# Tuning a minibinder against a plasmid maintenance killer protein

The target is a plasmid maintenance system killer protein from Alphaproteobacteria: MALSCLLTRISHWAINLIMEVKFANDDLARICTDEAHKLGLPVAVIRAARKTLIKLEAATFESDLFNLGGLDYKVLKGNGNDTRQVRVNKQYRIQFTVVGEGTGAIATITFIGDPH

The starting design is a 94-residue minibinder: NRVEPTPPSAVTPEFVRRKLREFGELVAEADRLGEEEDYRDVLHVAFNALAHLFDLWQKAPPGSPEARALIRKQAAAITFIESIAANRDEIVAL

Modelled complex:
């Protein structure tokens, strides 16, 4: 069971440390379930991505993500709401957007894969 | 394993200082025992986040919206750390 499902099982998902973490679509949400293989990602990447998501939820403020070891947190410049990115491994990344501020912020996972 | 959520009303400076001591010992023990790296990383990050929240809270104007938000965040952080610790085997097996 992936991070989000673990935290939801213990009734704490709505009390996110940094922000509420949601998925842009049902495919991406499969990362937390026994259907994660349907994402077309290697098993090792699925496992690493789940652990990376747990680390995202451990952070309190978006700014604290810069201080998290191997996350390699970046804000990718673009039009409008800038995409944030964290490292899963050498090739793979998780990208997300953030809406709102403070304790009401919502992080939406938009991509889990190799963006290159 | 289910962990009882820490209510915001429980968050006092003495309560959080006690939790920081307890969690600091937990992190140190995990390091000493050579626990799985990702489990240790999550504990370290979450412990440091709680310490950061506590510091910001002590500096925030009393009764402000900022102070109230920091209280809720600390309650959530404490519950999160306790949940990670109570579910160590599940975290390692991910």
């Amino acid at each position: 069971m992936a991070l989000s499902c673990l935290l939801t099982r213990i009734s704490h998902w709505a009390i996110n440390l940094i922000m509420e973490v949601k998925f842009a679509n049902d495919d991406l949400a499969r990362i937390c379930t026994d259907e994660a293989h349907k994402l077309g990602l290697p098993v090792a990447v699925i496992r690493a991505a789940r652990k990376t998501l747990i680390k995202l939820e451990a952070a309190t403020f978006e700014s604290d993500l810069f201080n998290l070891g191997g996350l390699d947190y970046k804000v990718l410049k673009g039009n409008g709401n800038d995409t944030r990115q964290v490292r899963v491994n050498k090739q793979y990344r998780i990208q997300f957007t953030v809406v709102g501020e403070g304790t009401g912020a919502i992080a939406t996972i938009t991509f889990i894969g190799d963006p290159h | 394993n289910r962990v009882e959520p820490t209510p915001p009303s429980a968050v006092t400076p003495e309560f959080v200082r006690r939790k920081l001591r307890e969690f600091g010992e937990l992190v140190a023990e995990a390091d000493r025992l050579g626990e799985e790296e990702d489990y240790r990383d999550v504990l370290h990050v979450a412990f440091n986040a709680l310490a950061h929240l506590f510091d910001l809270w002590q500096k925030a104007p009393p009764g402000s919206p900022e102070a109230r938000a920091l209280i809720r965040k600390q309650a959530a952080a404490i519950t999160f750390i306790e949940s990670i610790a109570a579910n160590r085997d599940e975290i390692v097996a991910l």

The site mixes positive charge with hydrophobic surface. The binder's Glu36, Asp38 and Asp41, in and just before helix 2, form salt bridges with the target's helical Lys51 and Lys55. Further along helix 2, Val42, Val45 and His52 cover the target's Ile54, Ala58, Leu68 and Phe61, while helix 3 reaches target residues including Leu6, Leu17 and Thr103. All structures and effects on binding described here are computed, not measured.

1. The first mutant changes Ala77 to Trp in helix 3, and it scores below the starting design. The alanine only grazes the target's Leu17, and with tryptophan the binder cannot be placed reliably. There may be too little room for so large a ring, although no dependable contacts are available to confirm that.

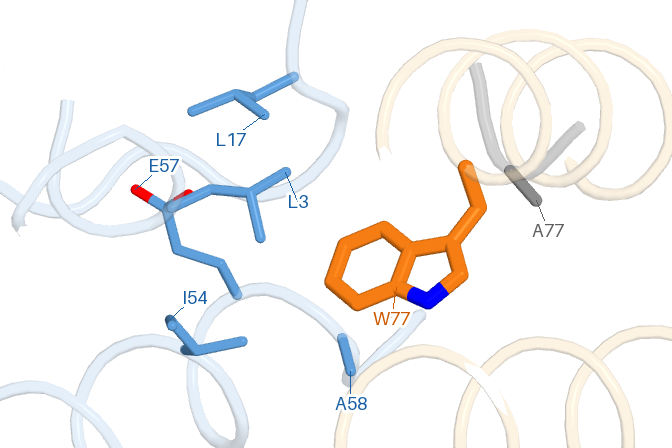
Ala77 to Trp, with the old side chain in gray, the new one in orange, and target residues including Leu17, Ile54 and Ala58 in blue. Here and below, any dashes link polar atoms that lie close in one sampled model; only those that persist from model to model count as bonds in the text.

2. Ile91 to Phe, late in helix 3, ranks far better than the start. Isoleucine rests against the target's Leu6, whereas phenylalanine keeps that contact and also reaches Ile54. The larger, flat side chain plausibly buries more hydrophobic surface between these two helical residues. This mutant becomes the running best.

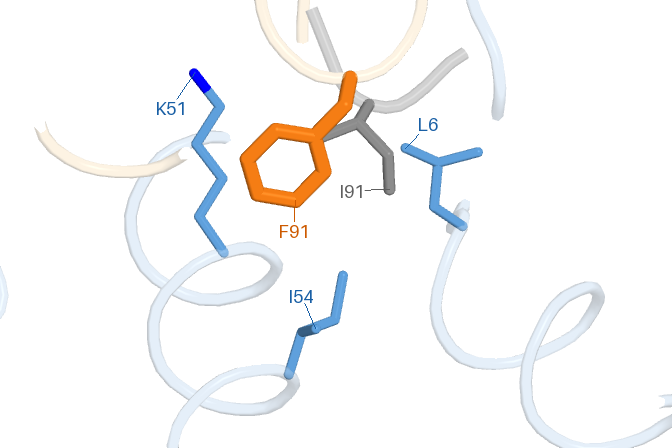
Ile91 to Phe beside the target's Leu6, Lys51 and Ile54.

3. Asp38 to Tyr in helix 2, together with Phe91 to Met, is disfavored by the calculation. Tyrosine hydrogen-bonds to the backbone of the target's Lys51 but gives up aspartate's salt bridges to Lys51 and Lys55. Methionine leaves the target's Leu6 and Ile54 and merely brushes Leu3. The binder also shifts, and its Glu36 loses a salt bridge. Either edit could be responsible, and neither is kept.

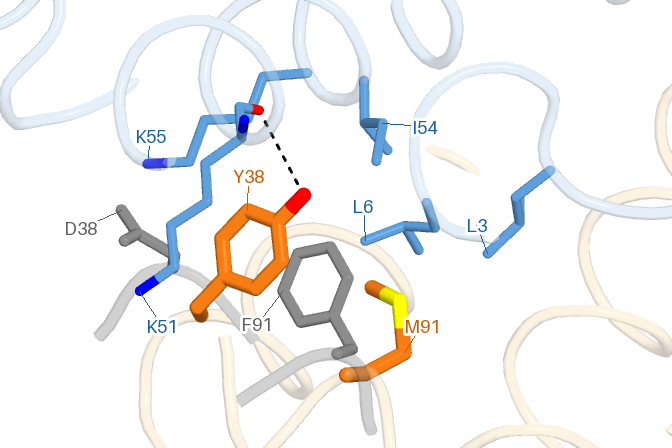
Asp38 to Tyr and Phe91 to Met, with the target's Leu3, Leu6, Lys51, Ile54 and Lys55.

4. For His52 to Gln, in helix 2, the predicted effect is negative. Histidine lies against Thr60 and Phe61 in a target loop, and glutamine retains only Phe61. The binder's Phe80 also parts from the target's Leu17. Packing seems to be lost with nothing gained in exchange.

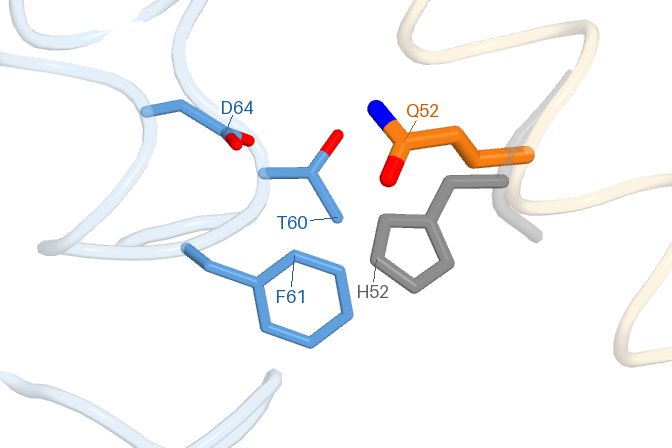
His52 to Gln near the target's Thr60, Phe61 and Asp64.

5. His52 to Asn underperforms the running best in silico. The shorter amide likewise keeps the target's Phe61 and drops Thr60, while the binder's Val42 loses contact with the target's Ile54. In this setting, an amide appears to cover the loop less well than the histidine ring.

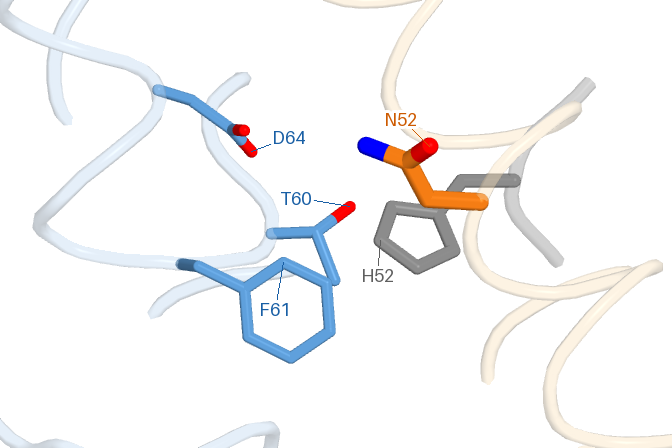
His52 to Asn near the target's Thr60, Phe61 and Asp64.

6. Val92 to Gly, near the end of helix 3, ranks worse. Its hydrogen bond to the target's Lys51 comes from the backbone and survives. Elsewhere, the binder gains some hydrophobic contacts, but its Glu36 and Phe80 let go of the target's Lys51 and Leu17, respectively. These mixed changes offer no clear explanation, though glycine's flexibility may loosen the helix.

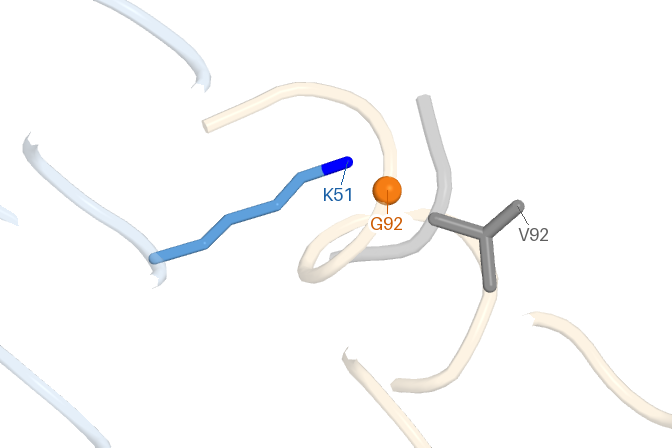
Val92 to Gly next to the target's Lys51.

7. Changing Phe80 to Gln in helix 3 gives a mutant that scores below the running best. The ring nestles among the target's Ala14, Leu17, Ile54 and Ala58, while glutamine makes only glancing contact with Ile18 and Ala58. A polar amide is probably a poor filler for this nonpolar patch, and Phe80 stays.

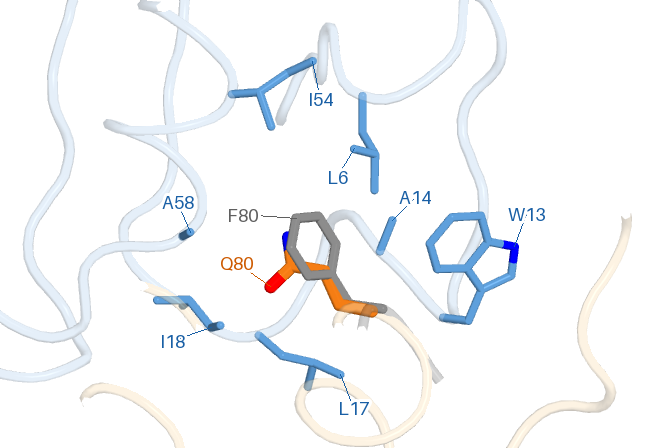
Phe80 to Gln among target residues including Ala14, Leu17, Ile18, Ile54 and Ala58.

8. Ala49 to Ser, in helix 2, is favored by the calculation. Alanine simply touches the target's Thr60. Serine hydrogen-bonds to Thr60 and to the backbone at Ala58 and Thr60, and it sits against Ala59. The binder shifts, bringing its His44, Val45 and Asn48 onto the target's Leu68, Leu65 and Asp64, respectively. A small hydroxyl seems well suited to the backbone groups exposed where a target helix turns into a loop. Ser49 joins Phe91 in the running best.

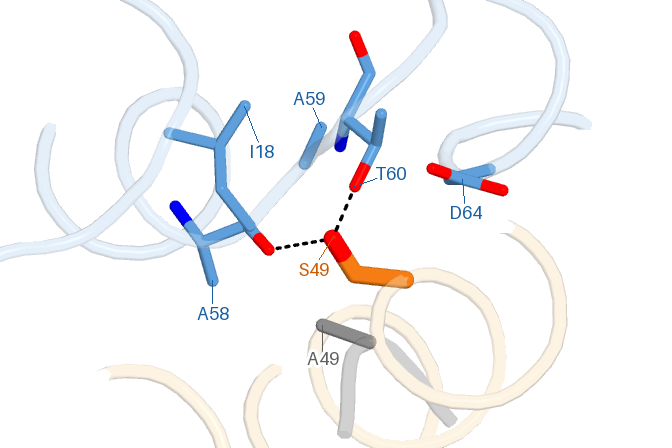
Ala49 to Ser with the target's Ala58, Ala59, Thr60 and Asp64.

9. Next door, Asn48 to Ser ranks about level with the running best. Serine preserves the contact with the target's Asp64 and adds a hydrogen bond to it, but the binder's His44 comes away from the target's Leu68. The gain and loss may cancel, and the edit is not carried forward.

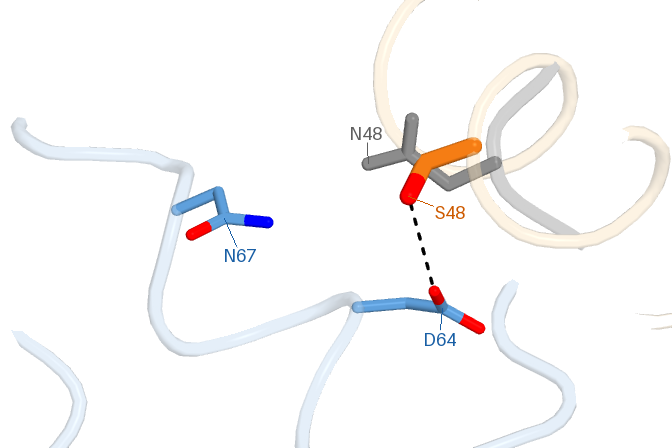
Asn48 to Ser beside the target's Asp64 and Asn67.

10. This mutant pairs Glu36 to Tyr, in a loop, with Ala76 to Leu, in helix 3, and the predicted effect is roughly neutral. Position 36 only skims the target's Lys51 with either side chain. Leucine makes fuller contact with the target's Asn16, and the binder's Lys73 gains a hydrogen bond to the target backbone at Thr103. However, the binder's Asp38 loses its salt bridge to Lys51, perhaps offsetting those gains. Neither edit is kept.

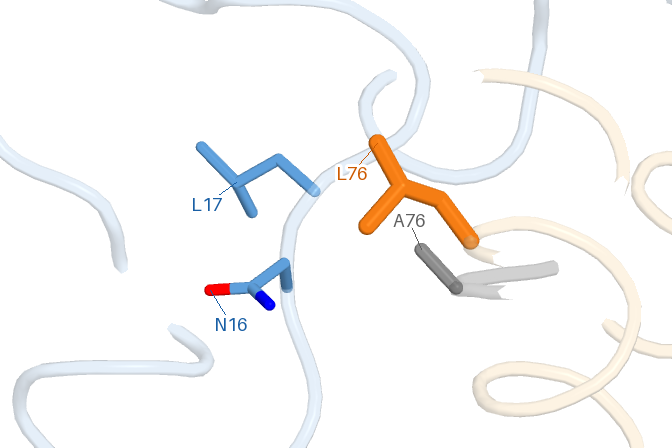
Ala76 to Leu beside the target's Asn16 and Leu17.

11. Asp38 to Gly scores about the same as the running best, which stays in place. Glycine gives up packing and salt bridges with the target's Lys51 and Lys55, while the binder's Glu90 picks up the target's Ile10. These salt bridges may be worth less than they appear, as is common for charge pairs that compete with water.

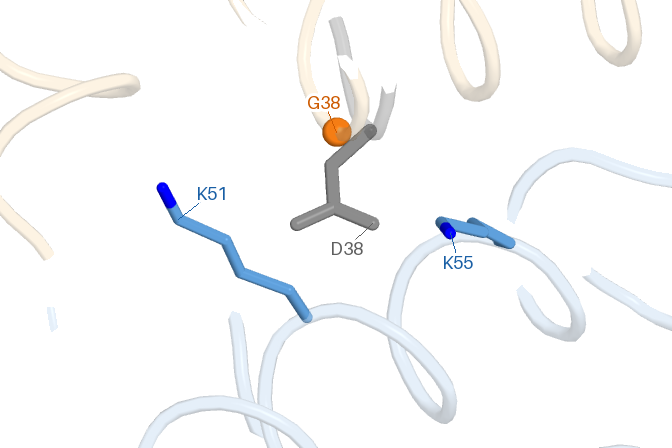
Asp38 to Gly with the target's Lys51 and Lys55.

12. Asn1 to Gln at the binder's N-terminus, combined with Glu37 to Pro at the start of helix 2, leaves the ranking essentially unchanged. Glutamine gains a faint contact with the target's Trp13, and proline loses glutamate's contact with the target's Gly70. Both positions look peripheral, and proline is often tolerated in a helix's first turn. The pair is set aside.

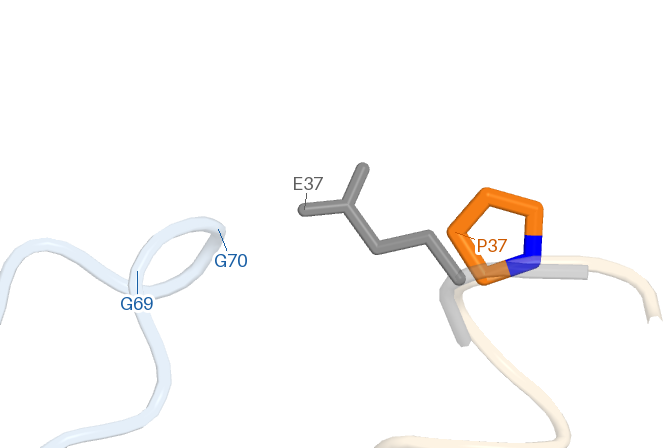
Glu37 to Pro near the target's Gly69 and Gly70.

13. His52 to Asn, this time with Ser83 to Thr in helix 3, outperforms the running best in silico. Asparagine keeps the hydrogen bond that histidine now makes to the target's Asp64 but leaves Phe61. Threonine trades serine's packing against the target's Ile15 for light contact with Ile10, Ser11 and Ile15. Helix 2 sheds some packing, while the binder's Lys73, Ala76 and Thr79 gain contacts with the target's Thr103, Asn16 and Ile15, respectively. Since Asn52 ranks worse in mutant 5, the difference could reflect Thr83, the shifted pose that accompanies Ser49, or both. Both edits are carried forward.

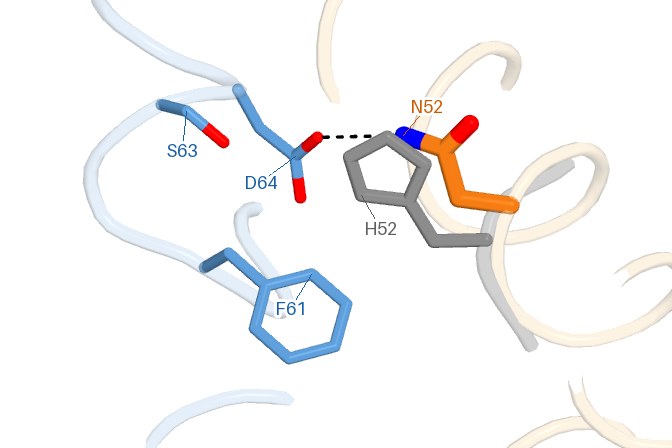
His52 to Asn with the target's Phe61, Ser63 and Asp64.

14. With Ser49 to Gln and Leu53 to Tyr, both in helix 2, the design scores far below the running best. Serine's hydrogen bonds to the target's Ala58, Thr60 and, by now, Asp64 give way to marginal contacts. Tyrosine replaces leucine's packing against Thr60 with a hydrogen bond. The binder moves, and its Asp41 loses the salt bridge to the target's Lys55. Crowding is a likely cause, though the two edits cannot be separated here.

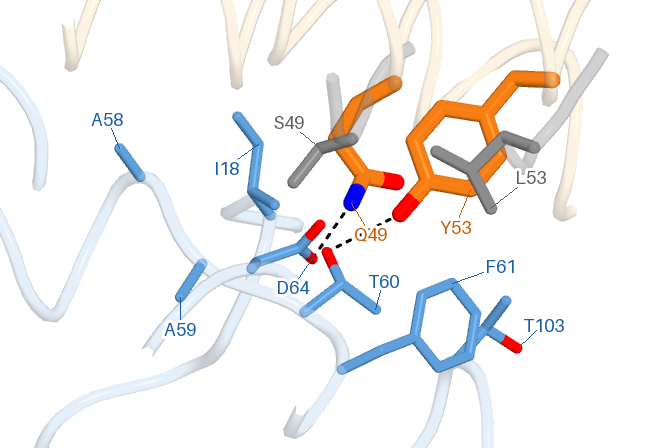
Ser49 to Gln and Leu53 to Tyr, with target residues including Ile18, Ala58, Thr60 and Asp64.

15. Val42 to Thr, in helix 2, has a negative predicted effect. Valine presses against the target's Ile54 and Lys55, which threonine hardly reaches. The binder's Val45 also loses the target's Leu65, and its Ser49 loses the bond to the target's Asp64. Because valine and threonine are so similar in shape, the added polarity is the likely problem.

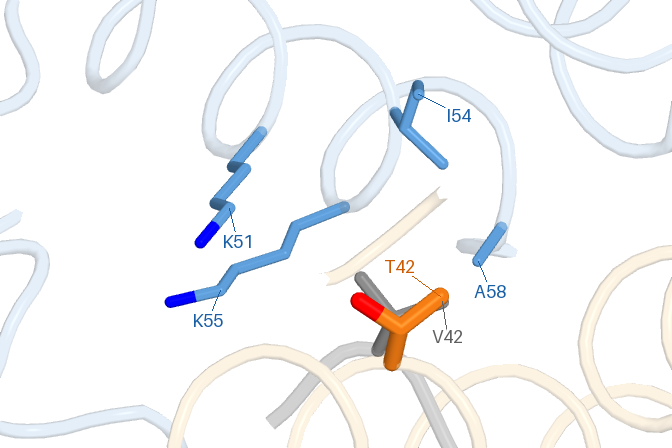
Val42 to Thr facing the target's Lys51, Ile54, Lys55 and Ala58.

16. Ser49 to Asn, on its own, ranks far worse. Asparagine still hydrogen-bonds to the target's Thr60 and leans on Ile18, but the bonds to the target backbone and Asp64 disappear. As in mutant 14, the binder is displaced and its Asp41 separates from the target's Lys55. This suggests that position 49 must be small as well as polar.

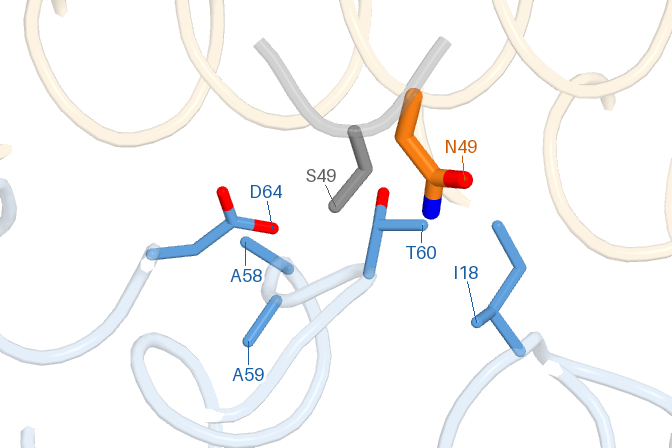
Ser49 to Asn with the target's Ile18, Ala58, Thr60 and Asp64.

17. Arg2 to Tyr, in the binder's N-terminal loop, scores on a par with the running best. Both side chains lie against the target's Trp13, which also gains contacts with the binder's Val3 and Thr83. Either flat group can presumably cover the tryptophan, and the extra contacts bring no evident benefit. Arg2 remains.

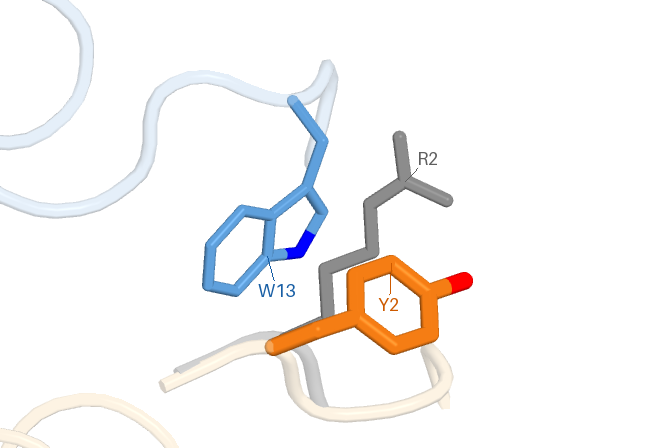
Arg2 to Tyr against the target's Trp13.

18. Thr83 to Tyr is disfavored by the calculation. Where threonine makes only light contact, tyrosine settles on the target's Leu6 and Ile10 and hydrogen-bonds to Arg9. Helix 2 gains contacts too, but the binder's Phe80 loses the target's Glu57, and its Leu94 loses a backbone hydrogen bond to the target's Arg50. The contacts do not readily explain the result, although the bulky ring may disturb how helix 3 sits.

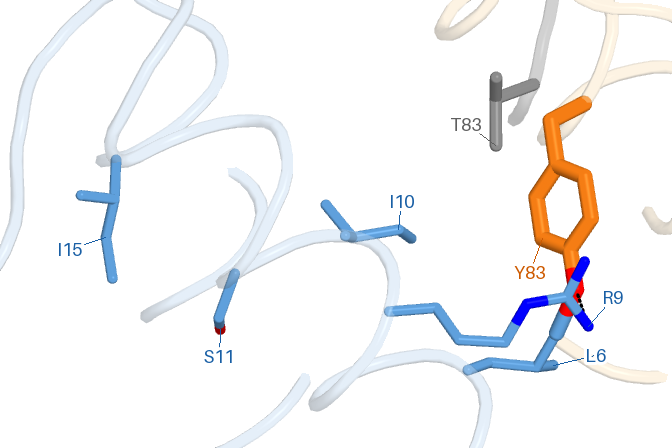
Thr83 to Tyr among the target's Leu6, Arg9, Ile10, Ser11 and Ile15.

The overall best is mutant 13, which carries Ala49 to Ser, His52 to Asn, Ser83 to Thr and Ile91 to Phe. It ranks far better than the start, and its interface is predicted with confidence.

Its sequence is: NRVEPTPPSAVTPEFVRRKLREFGELVAEADRLGEEEDYRDVLHVAFNSLANLFDLWQKAPPGSPEARALIRKQAAAITFIETIAANRDEFVAL

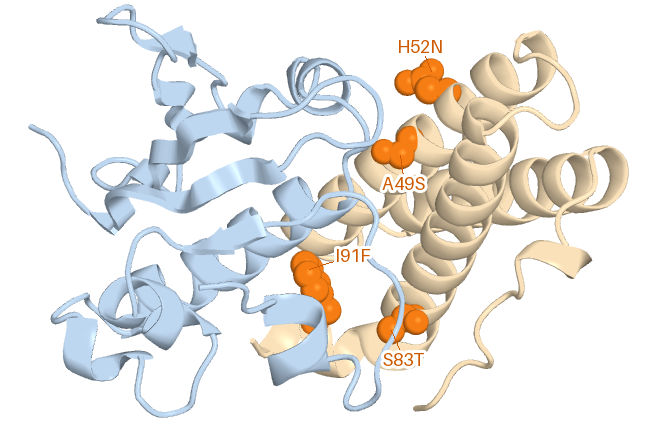
The final complex, with the target in pale blue, the binder in pale orange, and side chains that differ from the start as orange spheres.

Against this target, the predictions favor aromatic side chains at binder positions 80 and 91 and a nonpolar valine at 42, all gathered around the target's Ile54. They also favor serine at 49, small enough to hydrogen-bond to the target backbone at Ala58 and Thr60. The binder's Asn52 bonds to the target's Asp64, but is favored only in the design that also has Ser49 and Thr83. Acidic binder residues complement the target's Lys51 and Lys55, although Asp38 appears dispensable.

The calculations argue against larger side chains at binder position 49, bulky rings at 77 and 83, polar replacements at 42 and 80, and glycine at 92. The edits tried at the N-terminus and the start of helix 2 mostly matter little. Predicted binding seems to depend more on a close fit at the central positions than on adding contacts around them.